The starting design is a 94-residue minibinder against glycine cleavage system protein H from an unclassified Lactobacillus. All structures and outcomes here come from computation, and real binding may differ.

Target sequence: MLYLNELEIGGYTMPEHLPVWKTVYLWYKTDYQERHELMAYGDLWLQLKSRQRLVLGLTTTGQAELGTITAVTYAAVDQHLAAGDDLVTIIGTKATKTLTLPVSGHLKSLNQAVLTQPDLLNGKAEKKRWLIKLKAD

Starting binder: ENEDDYEETFTFTFTLGDNEYELTITIEVDDDDNVKITFRVRRLNDGNGRIIAEVEVDVVYDEDDDDNDAEELALLYFEEFMDELMSKVEEYEQ

Computed backbone of the complex, before any changes:
Amino acid sequence: MLYLNELEIGGYTMPEHLPVWKTVYLWYKTDYQERHELMAYGDLWLQLKSRQRLVLGLTTTGQAELGTITAVTYAAVDQHLAAGDDLVTIIGTKATKTLTLPVSGHLKSLNQAVLTQPDLLNGKAEKKRWLIKLKAD
Amino acid sequence: ENEDDYEETFTFTFTLGDNEYELTITIEVDDDDNVKITFRVRRLNDGNGRIIAEVEVDVVYDEDDDDNDAEELALLYFEEFMDELMSKVEEYEQ
């Protein structure tokens, strides 16, 4: 939240430029957050990164519909992936789902840790439930 | 790759006292994942916009394997170096 100008600063005196620089910082931070906000596509979220990179992962809603996740199997993946391709099959206590890619791109990496530690997809932090990193077409 | 070369500049203007300033944040990532982040302040009153404060950070990382990207690093370093930038502006203004 922006400070009011120097008239509202208790304890006088942060240097006058500190509230201004905090405002600029918060403006940059807000702009960054808006440009990198997770976007939901069904059971997957998508995050745009710099240099045409994308990260996709499991949404909180998708995790809740699956229940407690017990196993993860990636589909066979080539270096280039197309929208509609199978990405992953996730086995949970409430359901088993095969999720498909909503976008096309070149594979950068898969989250291999979820194969041996499916509990990574049961955590609260939506960003940490990532599955695949791509470079978009 | 040269399509992996990345440069982006963010520009902010602000007033302090009777003077108008411009902060630019420039982020450069090269093919070897060297990240250079430059914080630069110009005083606009001077007409030519002479640079009066600058902080430059160089980092090497594998962006493909990290959760952070170059813009997130710029955010973290801006928070860290705000006081240094302010001090340089104050020194210029006497």

The binder lays its strands and helix against a helical stretch of the target. Its Phe10, Phe12, Phe14, Leu75, Phe78 and Met82 cover a largely aromatic surface formed by the target's Trp21, Val24, Tyr25, Trp27 and Tyr28. Nearby, acidic binder residues pair with the target's Arg35, Arg51, Arg53 and Lys135.

Each round makes swaps in the parent, the best binder so far, and is judged against it.

## Round 1: positions 16, 41 and 75

Changing leucine 16 to glutamine, valine 41 to methionine and leucine 75 to tyrosine is predicted to be harmful. In the parent, Val41 touches the target's Trp21, and Leu75 lies against its Tyr25, Tyr28 and Lys29. Larger side chains may crowd these sites, but the variant cannot be placed reliably, so the cause stays open.

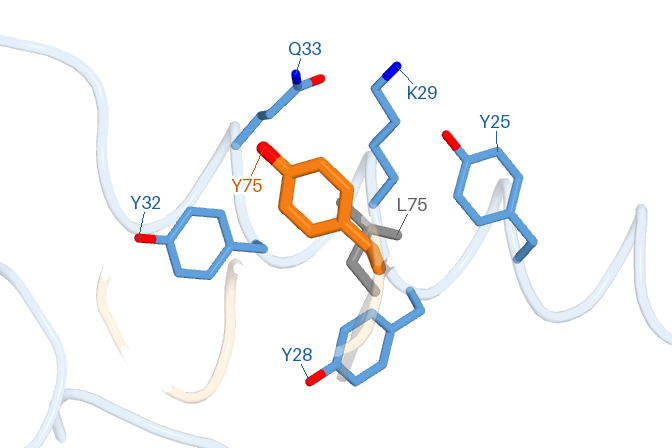
Leucine 75 to tyrosine near the target's Tyr25, Tyr28 and Lys29, with the old side chain gray, the new one orange and target residues blue. Dashes in these pictures mark polar contacts in a single prediction; a bond that most other predictions lack is treated as absent in the text.

## Round 2: position 12

Phenylalanine 12 to tyrosine is predicted to be helpful and is carried forward. The strand residue keeps its packing against the target's Val24, Trp27 and Tyr28, and now hydrogen bonds to its Asp31. The added hydroxyl probably pays off because it finds a polar partner without disturbing the ring's fit.

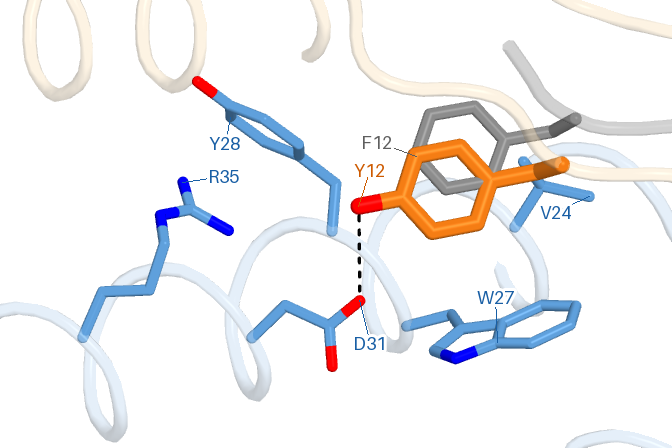
Phenylalanine 12 to tyrosine beside the target's Val24, Trp27, Tyr28 and Asp31.

## Round 3: position 82

With methionine 82 to leucine, the design is expected to be a stronger binder and becomes the parent. This helix position still meets the target's Trp21 and Tyr25 and adds its Lys22. Leucine is less flexible than methionine and may settle between the rings at lower cost. The binder's Leu16 also comes to rest on the target's Val20 and Trp21.

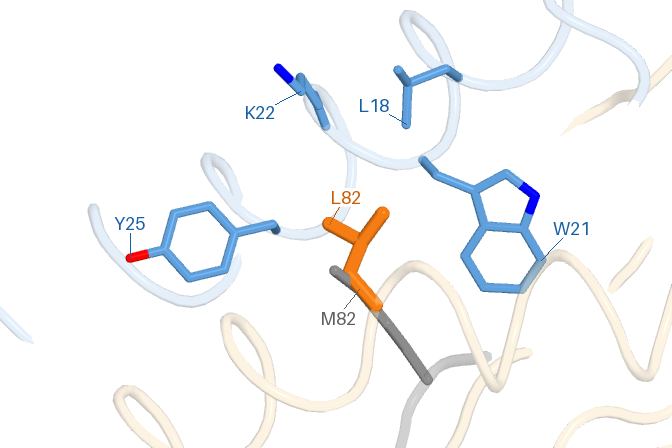
Methionine 82 to leucine with the target's Trp21, Lys22 and Tyr25.

## Round 4: positions 12, 86 and 90

Together, tyrosine 12 to glutamine, methionine 86 to tyrosine and glutamate 90 to tryptophan are predicted to be very harmful. The binder's Gln12 no longer reaches the target's Tyr28 or Asp31. Tyr86 extends to the target's Met14 and His17, while Trp90 gives up a hydrogen bond to the backbone of that methionine. Losing the ring at 12 is a plausible cause, though it is not tested alone.

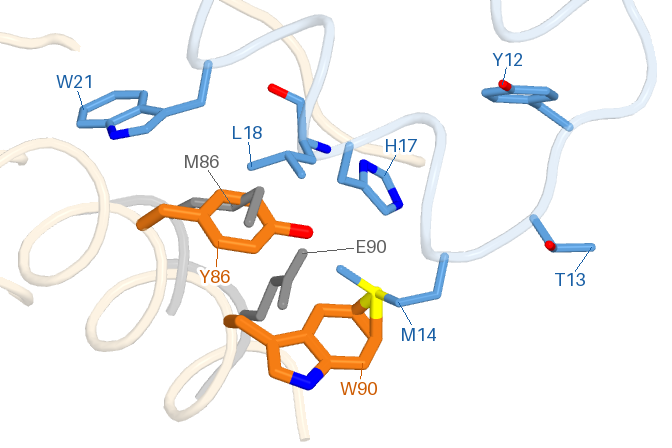
Methionine 86 to tyrosine and glutamate 90 to tryptophan near the target's Met14, His17, Leu18 and Trp21.

## Round 5: positions 16, 70 and 71

Leucine 16 to aspartate, alanine 70 to valine and glutamate 71 to aspartate are predicted to be helpful as a set, and all are kept. Asp16 trades packing on the target's Trp21 for a hydrogen bond to its His17. The shorter Asp71 retains the salt bridge to the target's Arg35 and lies against its His36, while Val70 only grazes the surface. No one swap can be credited.

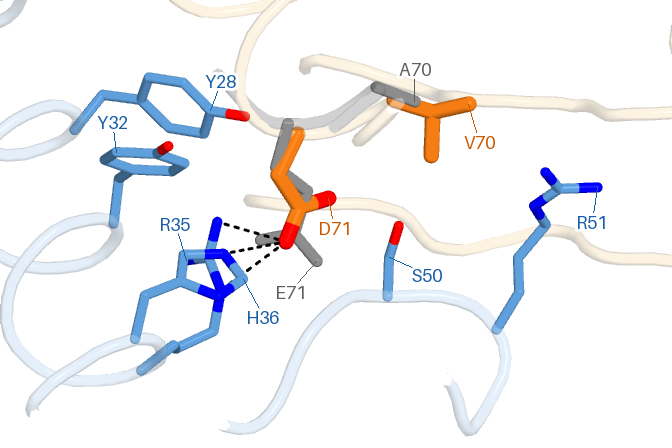
Glutamate 71 to aspartate and alanine 70 to valine by the target's Tyr32, Arg35, His36 and Ser50.

## Round 6: positions 13, 23, 72 and 75

Threonine 13 to arginine, leucine 23 to tryptophan, glutamate 72 to aspartate and leucine 75 to methionine give what is expected to be a weaker binder. Trp23 reaches the target's Trp21 and Val24, Asp72 pairs with its Lys49, and Met75 keeps leucine's partners. However, the binder's Ala74 and Phe78 lose the target's Tyr28 and Val24, respectively, suggesting that the additions unsettle the central packing.

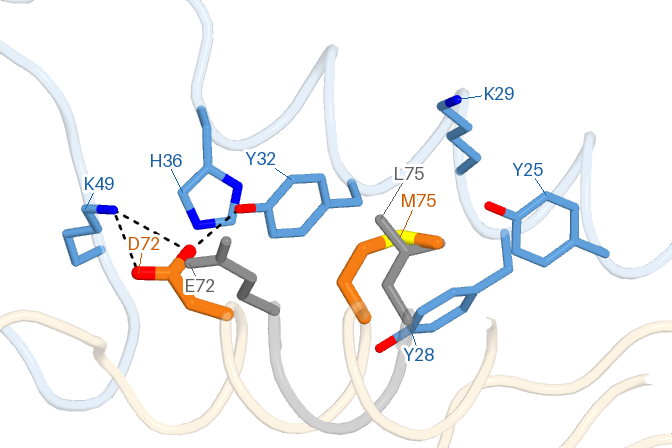
Leucine 75 to methionine and glutamate 72 to aspartate with the target's Tyr25, Tyr28, Tyr32 and Lys49.

## Round 7: positions 4, 33, 75 and 83

The combination of aspartate 4 to tyrosine, aspartate 33 to methionine, leucine 75 to phenylalanine and aspartate 83 to glutamate is predicted to be harmful. The first two remove salt bridges to the target's Lys135 and Arg51. Phe75, though larger than leucine, loses the target's Tyr28 and Tyr32, perhaps because a flat ring fits poorly there. Position 83 remains marginal.

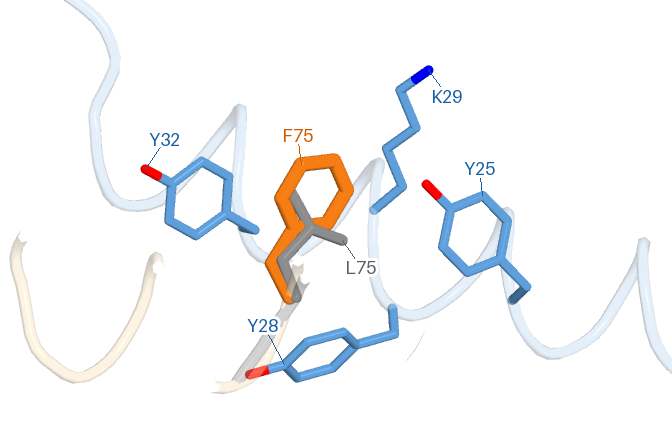
Leucine 75 to phenylalanine among the target's Tyr25, Tyr28, Lys29 and Tyr32.

## Round 8: position 14

Phenylalanine 14 to lysine is expected to make a weaker binder. Lysine still reaches the target's Val20 and Val24 but loses its Trp21 and Trp27. A thin, charged chain is probably a poor substitute for a ring on this hydrophobic patch.

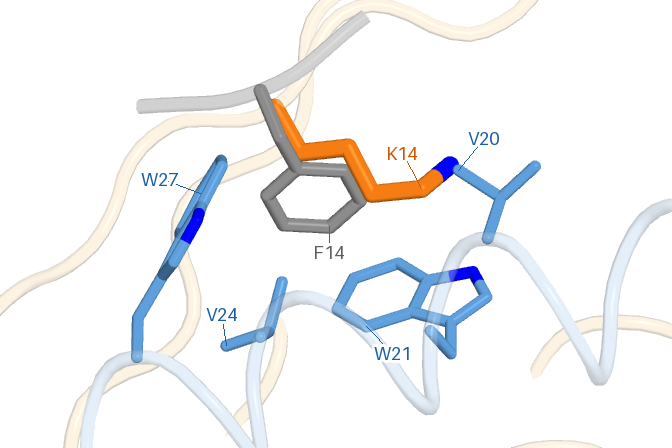
Phenylalanine 14 to lysine against the target's Val20, Trp21, Val24 and Trp27.

## Round 9: position 69

Aspartate 69 to tryptophan is predicted to be harmful. This loop residue stays against the target's Lys49 but drops its hydrogen bond to the target's Ser50. The large ring finds no new partner in return.

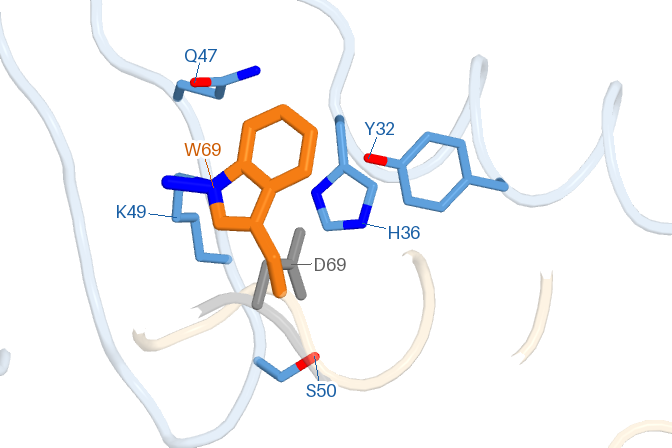
Aspartate 69 to tryptophan near the target's Lys49 and Ser50.

## Round 10: position 3

Glutamate 3 to methionine is predicted to be harmless, without improving on the parent, which stays. A salt bridge to the target's Lys135 disappears and nothing replaces it. An exposed ion pair so near the binder's terminus apparently contributes little.

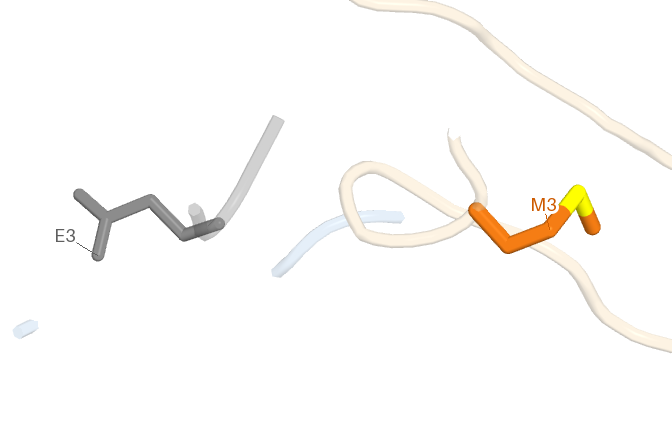
Glutamate 3 to methionine, with the old binder overlaid on the new pose and no target residue near enough to draw.

## Round 11: position 69

Aspartate 69 to alanine is predicted to be harmless, leaving the parent in place. Like tryptophan, alanine touches the target's Lys49 and cannot hydrogen bond to its Ser50, although the binder's Glu63 now bonds to that serine's backbone. The comparison suggests that tryptophan's bulk, more than the missing bond, is the problem in round 9.

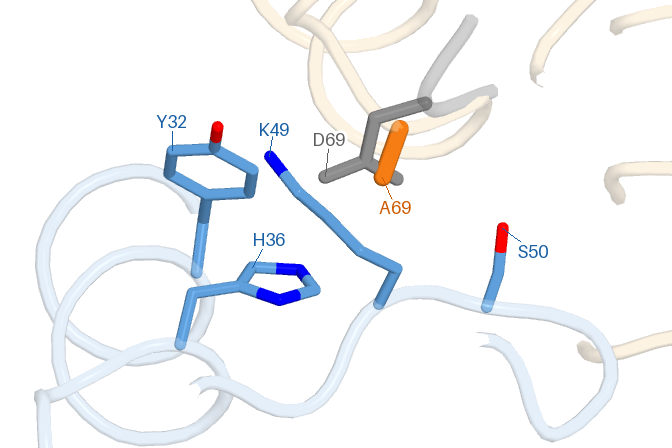
Aspartate 69 to alanine beside the target's Lys49 and Ser50.

## Round 12: position 23

A weaker binder is expected from leucine 23 to alanine. Leu23, on the second strand, hardly meets the target, and alanine actually gains contact with the target's Trp21 and Val24. Yet the binder's Phe14 and Val89 both lose that tryptophan. Leucine may work indirectly, by supporting its neighbors.

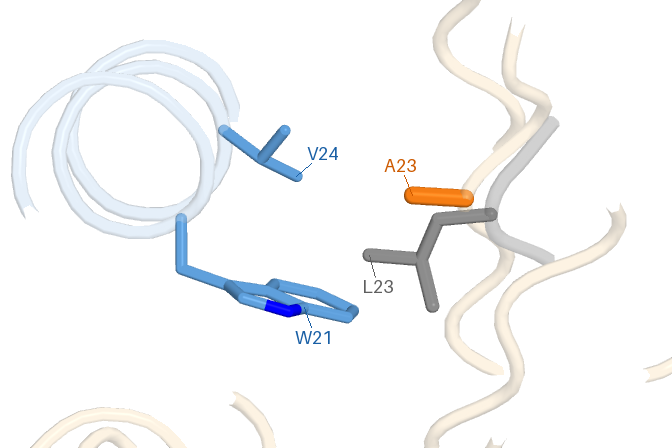
Leucine 23 to alanine with the target's Trp21 and Val24.

## Round 13: positions 6, 86 and 90

Tyrosine 6 to histidine, methionine 86 to proline and glutamate 90 to aspartate are predicted to be very harmful. The binder shifts on the target. His6 leaves the target's Arg51, Pro86 abandons its His17, Leu18 and Trp21, and Asp90 has no lasting partner. Proline lacks a backbone NH and may distort the helix, though all three swaps lose contacts.

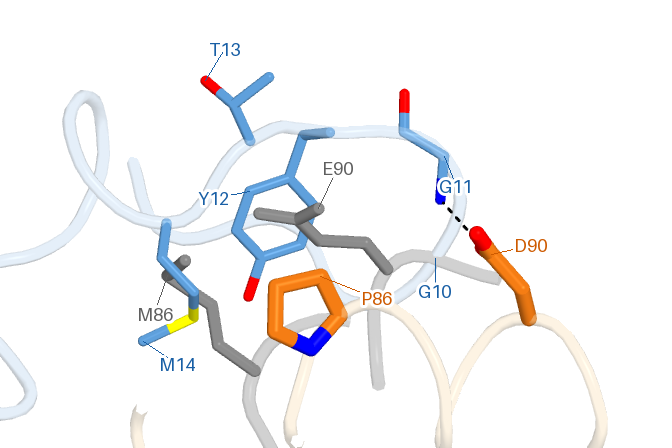
Methionine 86 to proline and glutamate 90 to aspartate near the target's Tyr12, Thr13 and Met14, with the old binder overlaid on the new pose.

## Round 14: positions 16, 66, 71 and 90

Aspartate 16 to tyrosine, aspartate 66 to glycine, aspartate 71 to isoleucine and glutamate 90 to tryptophan yield a new parent, expected to be a stronger binder. Tyr16 lies on the target's Glu16, His17 and Val20, and Trp90 on its Tyr12 and Met14. Ile71 gives up the salt bridge to the target's Arg35 but packs against its Tyr32, His36 and Ser50. Gly66 makes almost no contact.

Broader nonpolar coverage may explain the joint gain. Trp90 is evidently tolerated here, which points toward the other swaps in round 4.

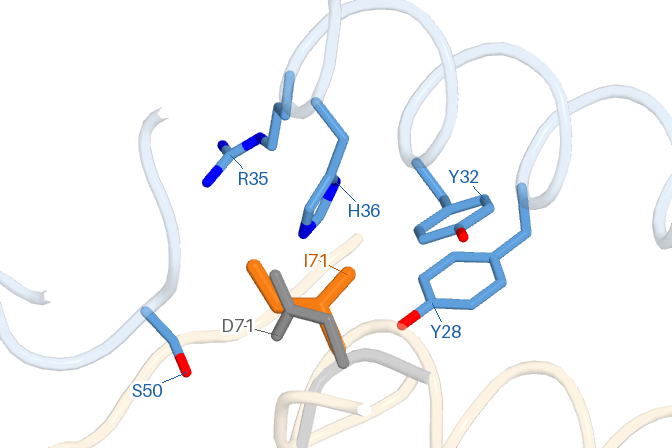
Aspartate 71 to isoleucine with the target's Tyr32, Arg35, His36 and Ser50.

## Round 15: positions 64, 75, 78 and 79

Swapping aspartate 64 to tryptophan, leucine 75 to valine, phenylalanine 78 to tyrosine and glutamate 79 to glycine is predicted to be very harmful. No dependable pose emerges. In the parent, Asp64 pairs with the target's Arg53 and Lys108, and the three helix residues surround its Tyr25. Both regions are altered, so the blame cannot be assigned.

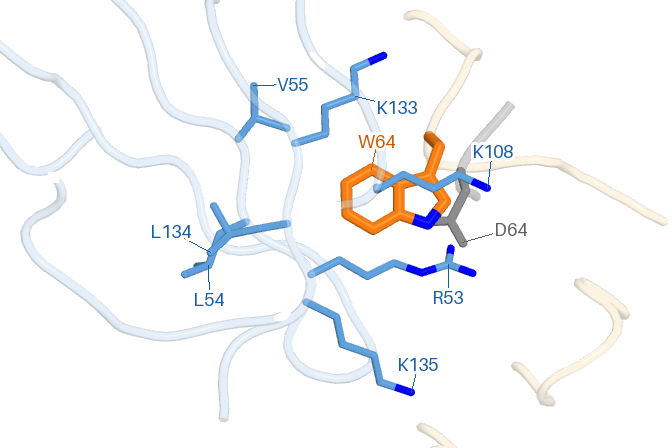
Aspartate 64 to tryptophan near the target's Arg53 and Lys108.

## Round 16: position 79

Glutamate 79 to tyrosine is predicted to be harmless but brings no gain, and is not kept. Either side chain rests on the target's Tyr25, suggesting that this contact needs neither a charge nor a ring in particular.

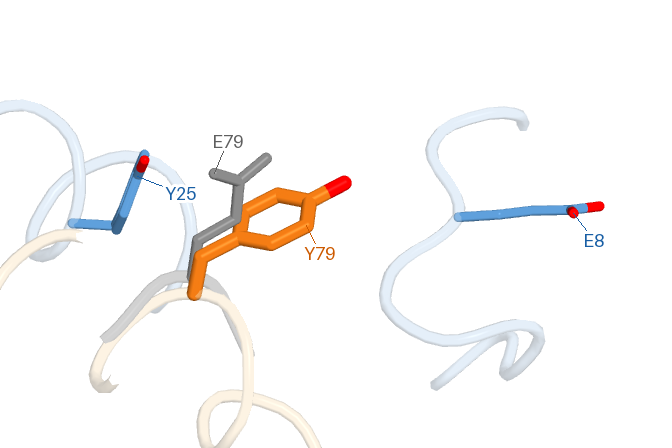
Glutamate 79 to tyrosine beside the target's Tyr25.

## Round 17: positions 3, 30, 74 and 90

With glutamate 3 to alanine, aspartate 30 to glutamate, alanine 74 to glutamate and tryptophan 90 to threonine, the design is expected to be a much weaker binder. Its placement is uncertain. The parent's Ala74 sits against the target's Tyr28, where a longer, charged chain may not fit, and threonine is unlikely to match tryptophan's cover of the target's Tyr12 and Met14. The other two positions barely engage the target in the parent.

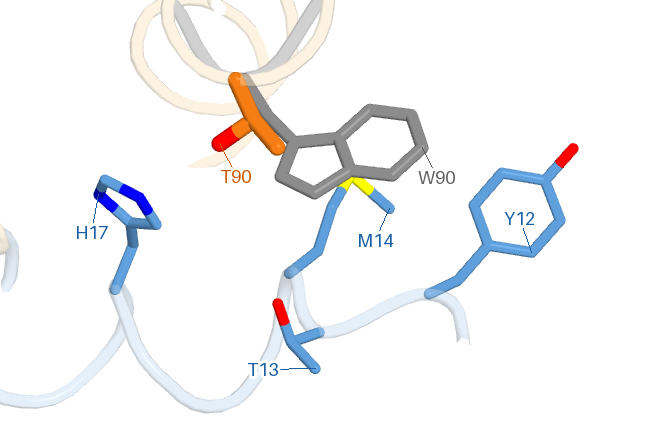
Tryptophan 90 to threonine near the target's Tyr12 and Met14, with the variant overlaid on the parent's pose.

## Round 18: positions 4, 16 and 72

Aspartate 4 to lysine, tyrosine 16 to phenylalanine and glutamate 72 to glycine are predicted to be helpful and pass into the parent. Phe16 loses a hydrogen bond to the backbone of the target's Glu16 but adds packing on the target's Tyr12. Lys4 loses its salt bridges, while the binder's Asp5 takes up the target's Arg51. Gly72 largely releases the target's Tyr32, and the binder's Ile71 now packs on the target's Tyr28. Better packing may outweigh the polar losses, but the swaps are not separated.

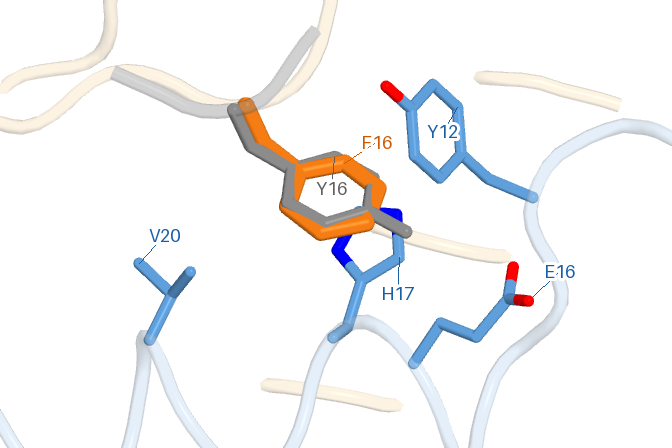
Tyrosine 16 to phenylalanine with the target's Tyr12, Glu16, His17 and Val20.

## Round 19: position 27

Isoleucine 27 to tyrosine is predicted to be harmful. Where isoleucine only brushes the target's Tyr28, tyrosine hydrogen bonds to it. However, the binder's Ile71 loses that ring, and its Leu82 loses the target's Tyr25. The new bond seems to come at the expense of helix packing.

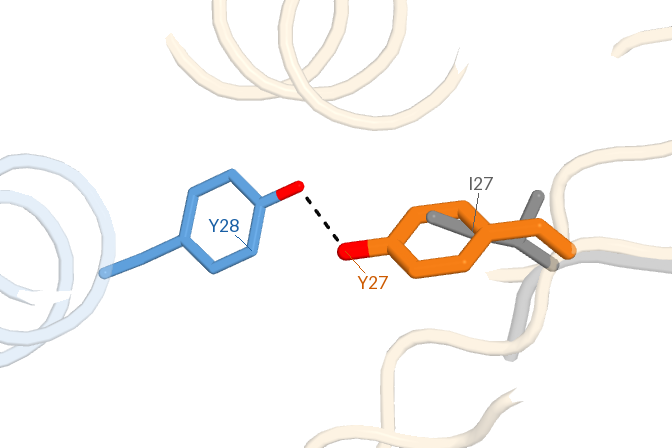
Isoleucine 27 to tyrosine next to the target's Tyr28.

## What the target wants

The best design comes from round 18. It has a confidently modelled interface and is expected to be a much stronger binder than the starting design.

Final binder: ENEKDYEETFTYTFTFGDNEYELTITIEVDDDDNVKITFRVRRLNDGNGRIIAEVEVDVVYDEDDGDNDVIGLALLYFEEFLDELMSKVWEYEQ

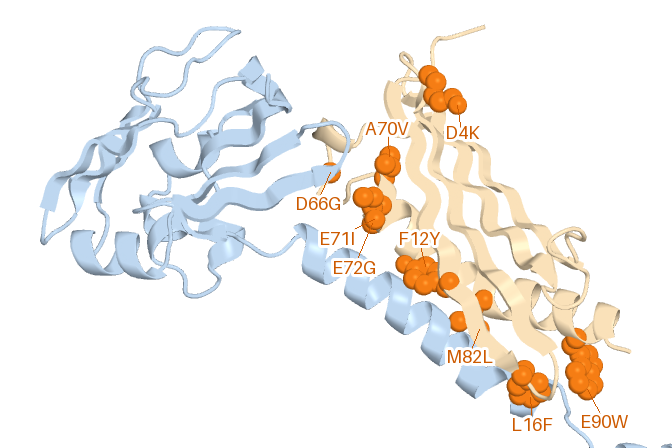
The final complex, with the target pale blue, the binder pale orange and side chains that differ from the start as orange spheres.

The predictions favor close hydrophobic cover of the target's Trp21, Val24, Tyr25, Trp27 and Tyr28. Single swaps give the clearest support: the binder does better with an aromatic ring at 14, leucine at 82, and tyrosine at 12 to reach the target's Asp31. Its Leu23 and Ile27 are worth keeping despite little direct contact.

The binder's Ala74, Leu75, Phe78 and Met86 complete the helix face. Every variant altering them fares worse, though always with other swaps present. Phe16, Ile71 and Trp90 extend the binder's nonpolar surface, also on evidence from combined changes. Acidic residues at binder positions 5, 33, 63 and 64 complement the target's Arg51, Arg53 and Lys108, while positions 3 and 79 have some latitude.

The predictions argue against charge within the hydrophobic patch, a bulky ring at binder position 69, probably proline in the helix, and new hydrogen bonds that displace existing packing.